# Side-chain changes at an antibody interface with an Lsm protein

The target is the Lsm C-terminal domain-containing protein from Nitrososphaerota.

Target sequence: MSSLVEKKYIEELSSIVGKRVRVDTEEGEVEGTLIAVDPLLNLIIEIKAETTIRIVYSSKVVKKITLLEELFDLKGLADRLNKVFPNMVKLREDIGAIIVMDKIKVTKSGVVEGTGPSAEKVKQVYDAYLQELKSKKE

Starting antibody Fv: VH: EVQLVESGGGLVQPGGSLRLSCAASGFTDDDYFIHWVRQAPGKGLEWVASIYIKELITYYADSVKGRFTISADTSKNTAYLQMNSLRAEDTAVYYCARGPADSFLDSSDDVYWGQGTLVTVSS VL: DIQMTQSPSSLSASVGDRVTITCRASQSIGKWLAWYQQKPGKAPKLLIYSASNLQSGVPSRFSGSRSGTDFTLTISSLQPEDFATYYCQQGFSALLTFGQGTKVEIK

Co-folded model of the target and the binder:
Amino acid sequence: MSSLVEKKYIEELSSIVGKRVRVDTEEGEVEGTLIAVDPLLNLIIEIKAETTIRIVYSSKVVKKITLLEELFDLKGLADRLNKVFPNMVKLREDIGAIIVMDKIKVTKSGVVEGTGPSAEKVKQVYDAYLQELKSKKE
Amino acid sequence: EVQLVESGGGLVQPGGSLRLSCAASGFTDDDYFIHWVRQAPGKGLEWVASIYIKELITYYADSVKGRFTISADTSKNTAYLQMNSLRAEDTAVYYCARGPADSFLDSSDDVYWGQGTLVTVSS
Amino acid sequence: DIQMTQSPSSLSASVGDRVTITCRASQSIGKWLAWYQQKPGKAPKLLIYSASNLQSGVPSRFSGSRSGTDFTLTISSLQPEDFATYYCQQGFSALLTFGQGTKVEIK
Repeated sequence: MSSLVEKKYIEELSSIVGKRVRVDTEEGEVEGTLIAVDPLLNLIIEIKAETTIRIVYSSKVVKKITLLEELFDLKGLADRLNKVFPNMVKLREDIGAIIVMDKIKVTKSGVVEGTGPSAEKVKQVYDAYLQELKSKKE
Repeated sequence: EVQLVESGGGLVQPGGSLRLSCAASGFTDDDYFIHWVRQAPGKGLEWVASIYIKELITYYADSVKGRFTISADTSKNTAYLQMNSLRAEDTAVYYCARGPADSFLDSSDDVYWGQGTLVTVSS
Repeated sequence: DIQMTQSPSSLSASVGDRVTITCRASQSIGKWLAWYQQKPGKAPKLLIYSASNLQSGVPSRFSGSRSGTDFTLTISSLQPEDFATYYCQQGFSALLTFGQGTKVEIK
């Protein structure tokens, strides 16, 4: 690579650090937060579940990295929720959340507060939205 | 015992107005919906309007928006359907129903229906 | 709006027959579908909630099932008291909708 092309490539890679990505390997795909990446595509992904884990991938096993965060649109999810719960959906962009029926909180990570049938409906809408995004990328 | 009783039905001319009442008894909370569902003679069930009692949030079918208003007086445990600009196609038996807040009408032991009240819109 | 397409519009059957009524949603509604029974001059009666759960006091010959957006009410052995009209109703959206109904007549 020329010095100019290499600099641009590094700048673009650096811009996606801290964002959600999907890493495709021959054994499958993993979704998580990109913690680090180098120009050869050695990378570190953080996955938050019941525990937080970090996975280091050698570039030799990585086939593709897909930036996910730009496709998730909290307002888009809120619009879909409003079709189910009209006038009961409050978009709180200041905290990165949607509040449904003043008791169910959902973020880009899913339903984080609330239980019962309404929370199940909110989770169903969230899951459908995620599936919609996956279909558009593939 | 839990009961819902509709009243206020009758004969009215096109363009006229009528107010239906749904009196509820046997309930002790406010975390529920009241729904109005109508049935024209020989026809199926059609949802008309709903009110969430706790927050007084209202919903309307497109066929009645701008003409019908659902409201409630929680001190009297009564919901109302104000029907204005009535048309012949509004002729129906009007039922009120109670459903739980978090599942609307699709829930186990918290769904109750009134007996219905007949509204006839005819010249 | 979520449209509920119910079929058939009517059917005739004998006591003891297995009866199947179907309802299709115009979009995904999950499990949030109810089945109602209505007899002439009476208010609707809830039979099945959340697609497959039998309401308290409803005979076990009634059952509901779901496959995607297709929902089925089954009466395993039709009884004389089952002469009625049956409605599906989606409860996924606060803007409720009913199917057009199925009239079950006893031969």

All structures and binding outcomes here are computed predictions, and none has been measured.

## Light-chain loops at Gln124 and Lys121

Once L:Gly30Ile is introduced, the antibody is predicted to become a much weaker binder. (H: and L: mark its heavy and light chains, each numbered sequentially; target residues have no prefix.) In CDR-L1, the glycine only grazes Gln124. Isoleucine yields no reliable model of the complex, so the idea that its branched side chain does not fit remains an inference. The starting antibody stays the running best.

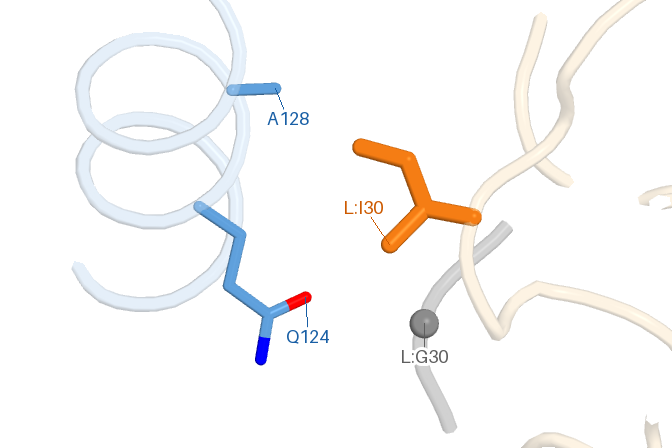
L:Gly30Ile near Gln124 and Ala128, with the old side chain in gray, the new one in orange and target residues in blue. Dashes in these pictures mark polar contacts in a single prediction; a bond that most other predictions lack is treated as absent in the text.

In this binder, L:Gly91Tyr boosts predicted binding. Both residues hydrogen-bond to Lys121 through the CDR-L3 backbone, so the contacts do not explain the gain. Tyrosine may steady a loop that glycine leaves flexible. This design becomes the running best.

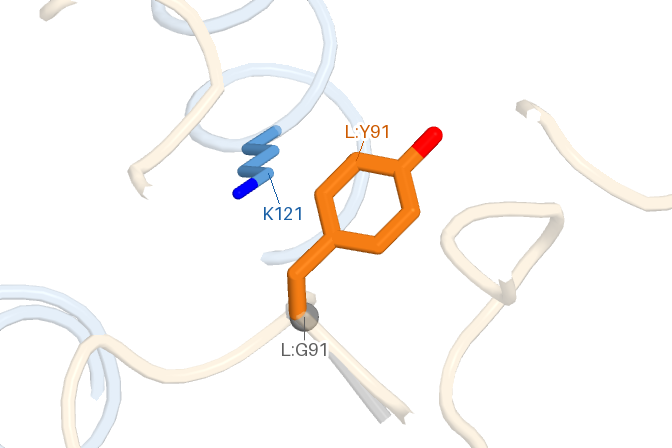
L:Gly91Tyr beside the target's Lys121.

## CDR-H2 and the loops along the target's helices

The likely effect of H:Glu55Asp together with H:Ile57Thr is that modelled binding gets weaker. Aspartate, like glutamate, leaves a negative charge near the target's Asp102. Threonine still rests against Met88 but offers less nonpolar surface than isoleucine. Either substitution could be responsible, and neither is kept.

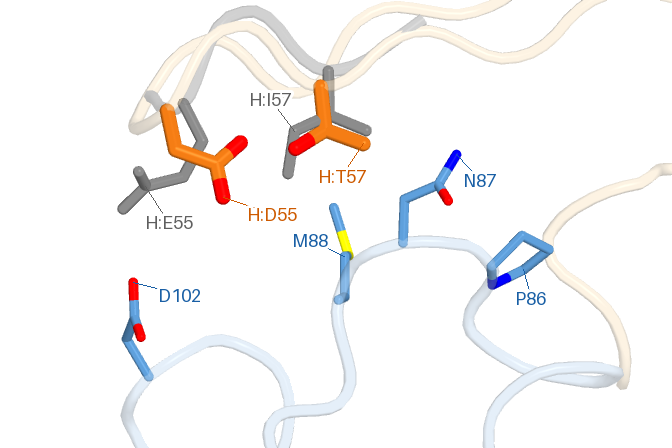
H:Glu55Asp and H:Ile57Thr with the target's Pro86, Asn87, Met88 and Asp102.

In silico, H:Phe104Val with L:Ser93Met should not appreciably alter affinity. The phenylalanine in CDR-H3 lies against Phe85 and Lys121, whereas valine makes no lasting contact. Methionine trades the serine's hydrogen bond to the Lys83 backbone for a light touch on Lys83 and Val84, and H:Asp102 loses its backbone hydrogen bonds to Ser118. The contacts do not explain why these losses are tolerated. The running best is unchanged.

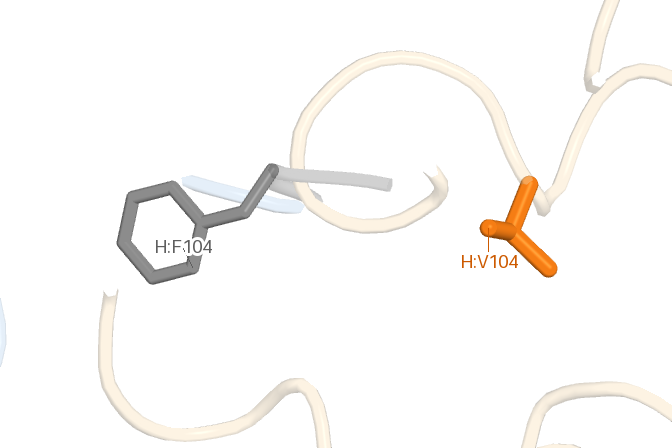
H:Phe104Val, with the earlier binder superimposed on the new pose.

Pairing H:Leu56Gly with L:Ile29Leu improves predicted affinity. Neither residue at heavy-chain position 56 holds a contact with the target. L:Ile29 only brushes Gln124, while L:Leu29 hydrogen-bonds to it through the backbone, which suggests that CDR-L1 settles differently. Credit cannot be assigned to either substitution alone, and both enter the running best.

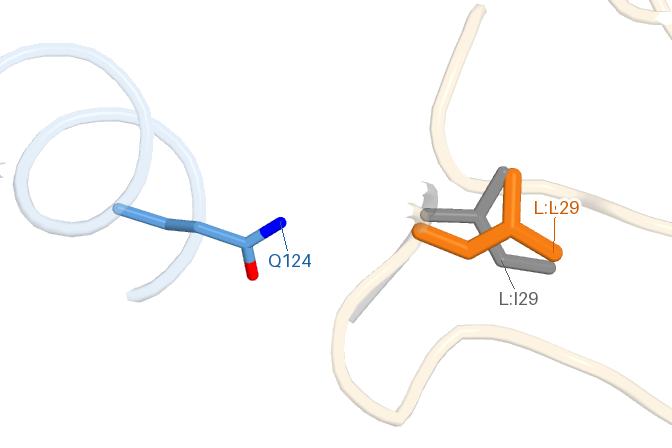
L:Ile29Leu beside the target's Gln124.

## CDR-L1 and CDR-H3 around Pro117 to Gln124

With L:Lys31Gly in place, the antibody is expected to become a much weaker binder. The lysine forms a salt bridge with Glu120, and glycine has no stable contact to offer in exchange. Losing that charge pair is the likeliest cause, perhaps compounded by a looser loop. Lysine stays.

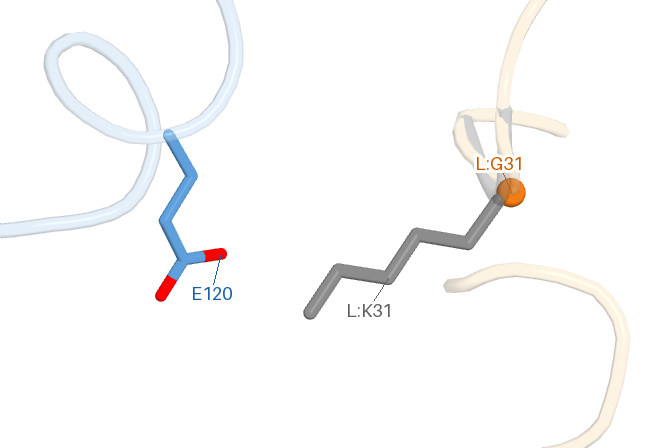
L:Lys31Gly with the target's Glu120.

In this antibody, H:Phe104Met reduces computed binding. The aromatic ring sits against Phe85, but methionine merely skims Lys121. L:Phe92 also loses its packing against Lys121, and L:Ser93 its hydrogen bond to Lys83. Phenylalanine is retained, although the earlier neutral result with valine, accompanied by L:Ser93Met, cautions against calling the ring indispensable.

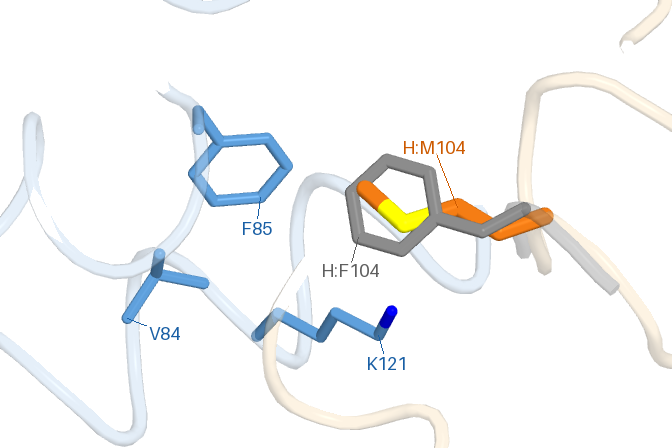
H:Phe104Met with the target's Val84, Phe85 and Lys121.

The predicted effect of L:Gly30Ser is that binding gets far weaker. Serine turns the glycine's glancing contact with Gln124 into a hydrogen bond, but the backbone bond from L:Leu29 to the same residue disappears. Since both isoleucine and serine fare badly, the loop probably depends on glycine's small size or unusual backbone angles. Glycine stays.

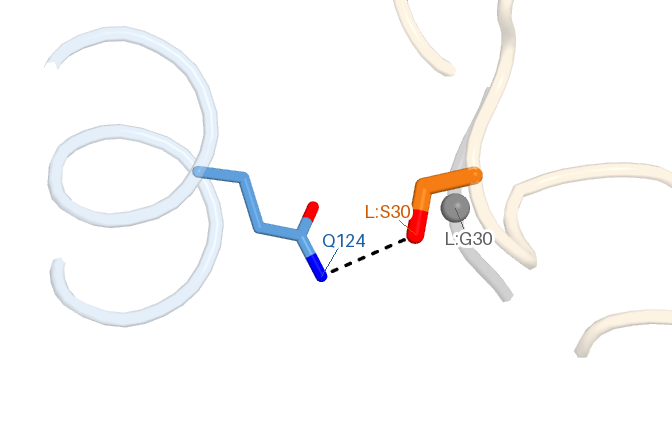
L:Gly30Ser beside the target's Gln124.

In silico, H:Ser103Asp should lower affinity for the target. Serine lightly touches Pro117 and Lys121, whereas aspartate keeps no consistent contact. A nearby lysine does not guarantee a salt bridge, and an unpaired carboxylate may be costly to draw out of water. The substitution is dropped.

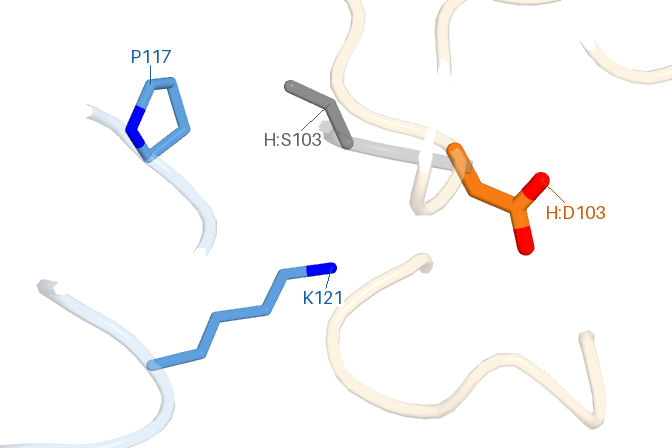
H:Ser103Asp with the target's Pro117 and Lys121.

L:Trp32His greatly weakens predicted affinity. Tryptophan spreads across Pro117, Glu120 and Lys121 and hydrogen-bonds to Gln124, while the smaller histidine reaches only Pro117 and Lys121. L:Ser28 gains a hydrogen bond to Gln124, but the L:Leu29 backbone bond and the L:Lys31 salt bridge both vanish. The indole, which is kept, seems both to cover the helix and to position its neighbours.

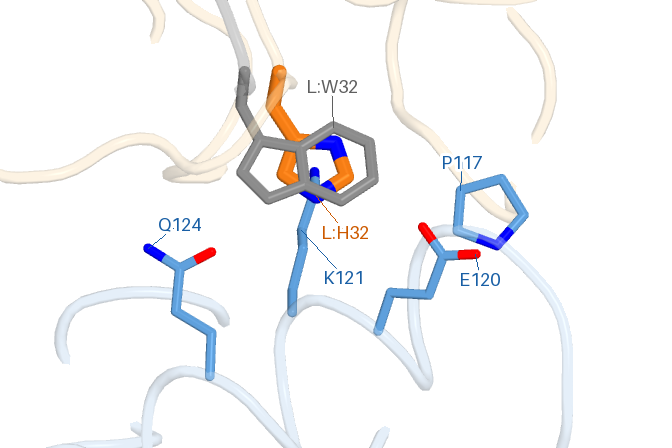
L:Trp32His with the target's Pro117, Glu120, Lys121 and Gln124.

## CDR-H3 near Lys103 and Ser118

Once H:Asp102Arg is introduced, the modelled antibody becomes a much weaker binder. In the running best, this aspartate forms a salt bridge with Lys103, lies against Pro117 and makes a backbone hydrogen bond to Ser118. Arginine preserves the packing and backbone bonding but loses the salt bridge. Placing a positive charge near Lys103 plausibly explains the drop, and aspartate remains.

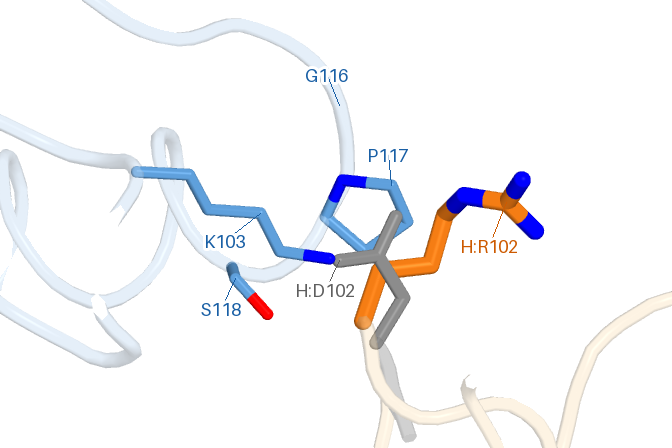
H:Asp102Arg with the target's Lys103, Gly116, Pro117 and Ser118.

In this binder, H:Ala101Asp reduces predicted binding. Alanine makes only faint contact with Met101 and Ser118, whereas aspartate forms a salt bridge with Lys103. H:Glu55 now presses against the target's like-charged Asp102, H:Asp102 gains packing against Ser118, and L:Ser93 loses its bond to Lys83. Crowding and desolvating negative charges may cost more than the new bridge returns. Alanine stays.

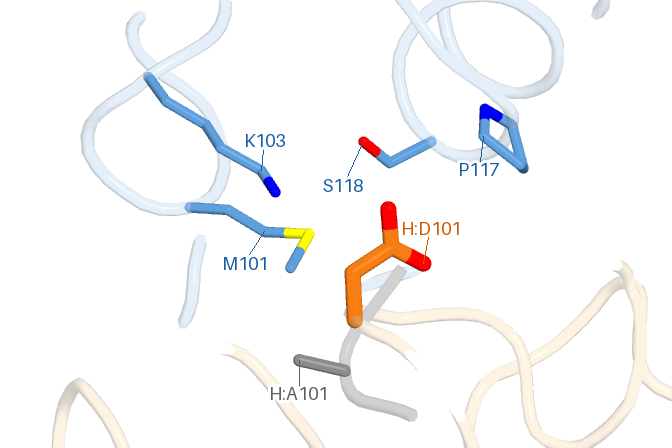
H:Ala101Asp with the target's Met101, Lys103, Pro117 and Ser118.

## Aromatic residues at the Pro86 loop and neighbouring helices

The expected effect of H:Tyr59Trp is that binding gets stronger. Tryptophan gives up the tyrosine's hydrogen bond to the Pro86 backbone but still covers Pro86 and Met88. Around it, H:Phe33 gains packing against Met101, L:Ala94 meets Pro86, and the H:Thr58 backbone hydrogen-bonds to Asn87. Contacts from H:Tyr52 to Met88 and from L:Phe92 to Lys121 are lost. The larger ring may seat the interface better overall, and this design becomes the running best.

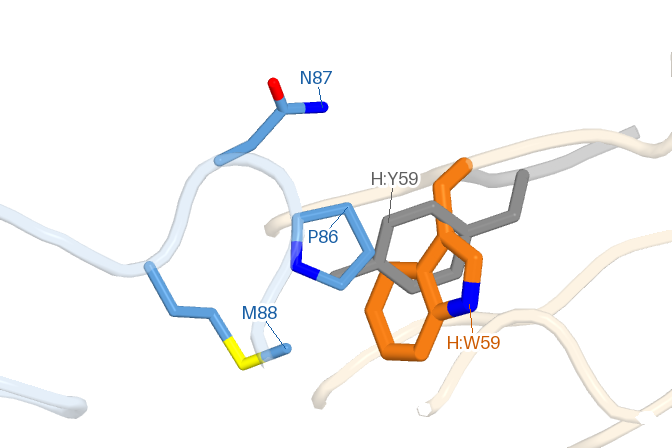
H:Tyr59Trp with the target's Pro86, Asn87 and Met88.

In silico, L:Phe92Gly should lower affinity sharply. The phenylalanine nestles against Val84, Gln124 and Val125, spanning two helical stretches of the target. The glycine design cannot be placed with confidence, so its contacts are unknown, but losing this hydrophobic bridge is a reasonable explanation. Phenylalanine is kept.

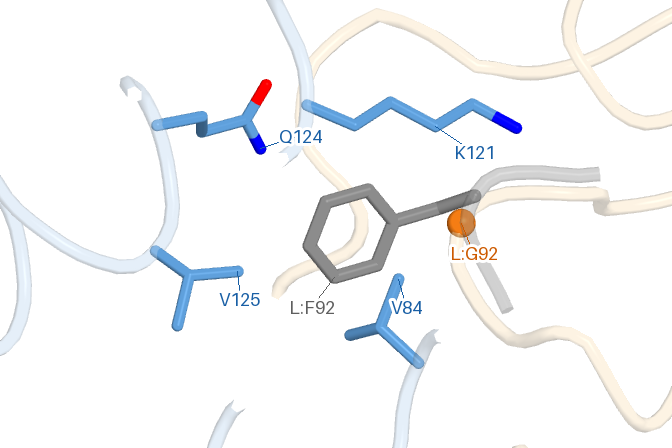
L:Phe92Gly superimposed on the earlier design's pose, with the target's Val84, Lys121, Gln124 and Val125.

Combining H:Trp59Met with L:Trp32Met greatly weakens computed affinity. H:Met59 keeps the contact with Pro86 but loses Met88. L:Met32 still lies along Pro117, Glu120 and Lys121 but lacks the hydrogen bond to Gln124. Although L:Phe92 regains Lys121, the L:Leu29 backbone bond, the L:Lys31 salt bridge and the packing of L:Ala94 against Pro86 disappear. The CDR-L1 losses echo those seen with histidine, but the share of each substitution is unknown. Neither is kept.

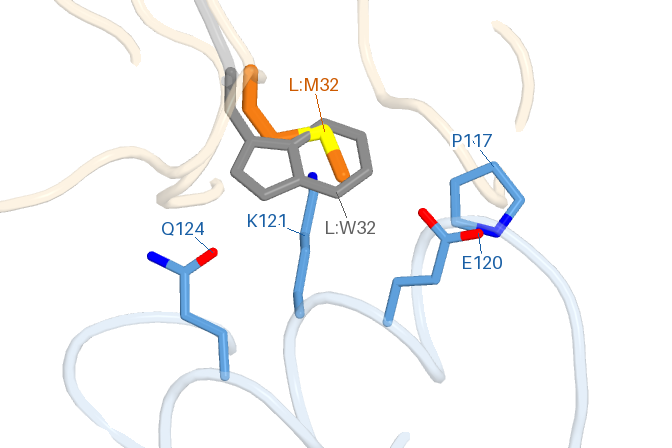
L:Trp32Met with the target's Pro117, Glu120, Lys121 and Gln124.

## The whole interface

The best design overall carries L:Gly91Tyr, H:Leu56Gly, L:Ile29Leu and H:Tyr59Trp. It is predicted to bind far better than the starting antibody, with moderate confidence in its modelled interface.

Final sequence: VH: EVQLVESGGGLVQPGGSLRLSCAASGFTDDDYFIHWVRQAPGKGLEWVASIYIKEGITWYADSVKGRFTISADTSKNTAYLQMNSLRAEDTAVYYCARGPADSFLDSSDDVYWGQGTLVTVSS VL: DIQMTQSPSSLSASVGDRVTITCRASQSLGKWLAWYQQKPGKAPKLLIYSASNLQSGVPSRFSGSRSGTDFTLTISSLQPEDFATYYCQQYFSALLTFGQGTKVEIK

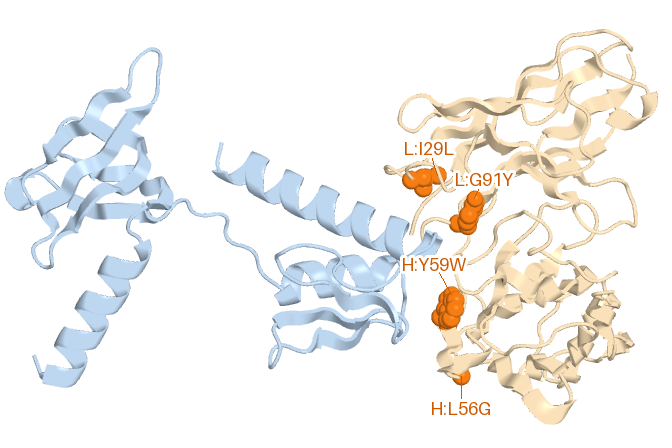
The final complex, with the target in pale blue, the binder in pale orange and side chains that differ from the start as orange spheres.

Along the helix from Pro117 to Val125, the predictions favor glycine at L:30, a positive lysine at L:31 facing Glu120, and tryptophan at L:32 for broad packing plus a hydrogen bond. They also favor phenylalanine at L:92 reaching across to Val84, and tyrosine over glycine at L:91. Leucine at L:29 and glycine at H:56 are supported only as a pair.

On the heavy chain, they favor a large aromatic ring at H:59 over Pro86 and Met88, and aspartate at H:102 near Lys103, flanked by small uncharged residues. With less certainty, they favor phenylalanine at H:104 against Phe85.

The predictions argue against shrinking the aromatic residues at L:32 and L:92, adding a side chain at L:30, removing the charge at L:31 or reversing it at H:102, and adding aspartate at H:101 or H:103. A new hydrogen bond or salt bridge is not enough by itself to improve predicted binding, so weigh it against the contacts lost around it.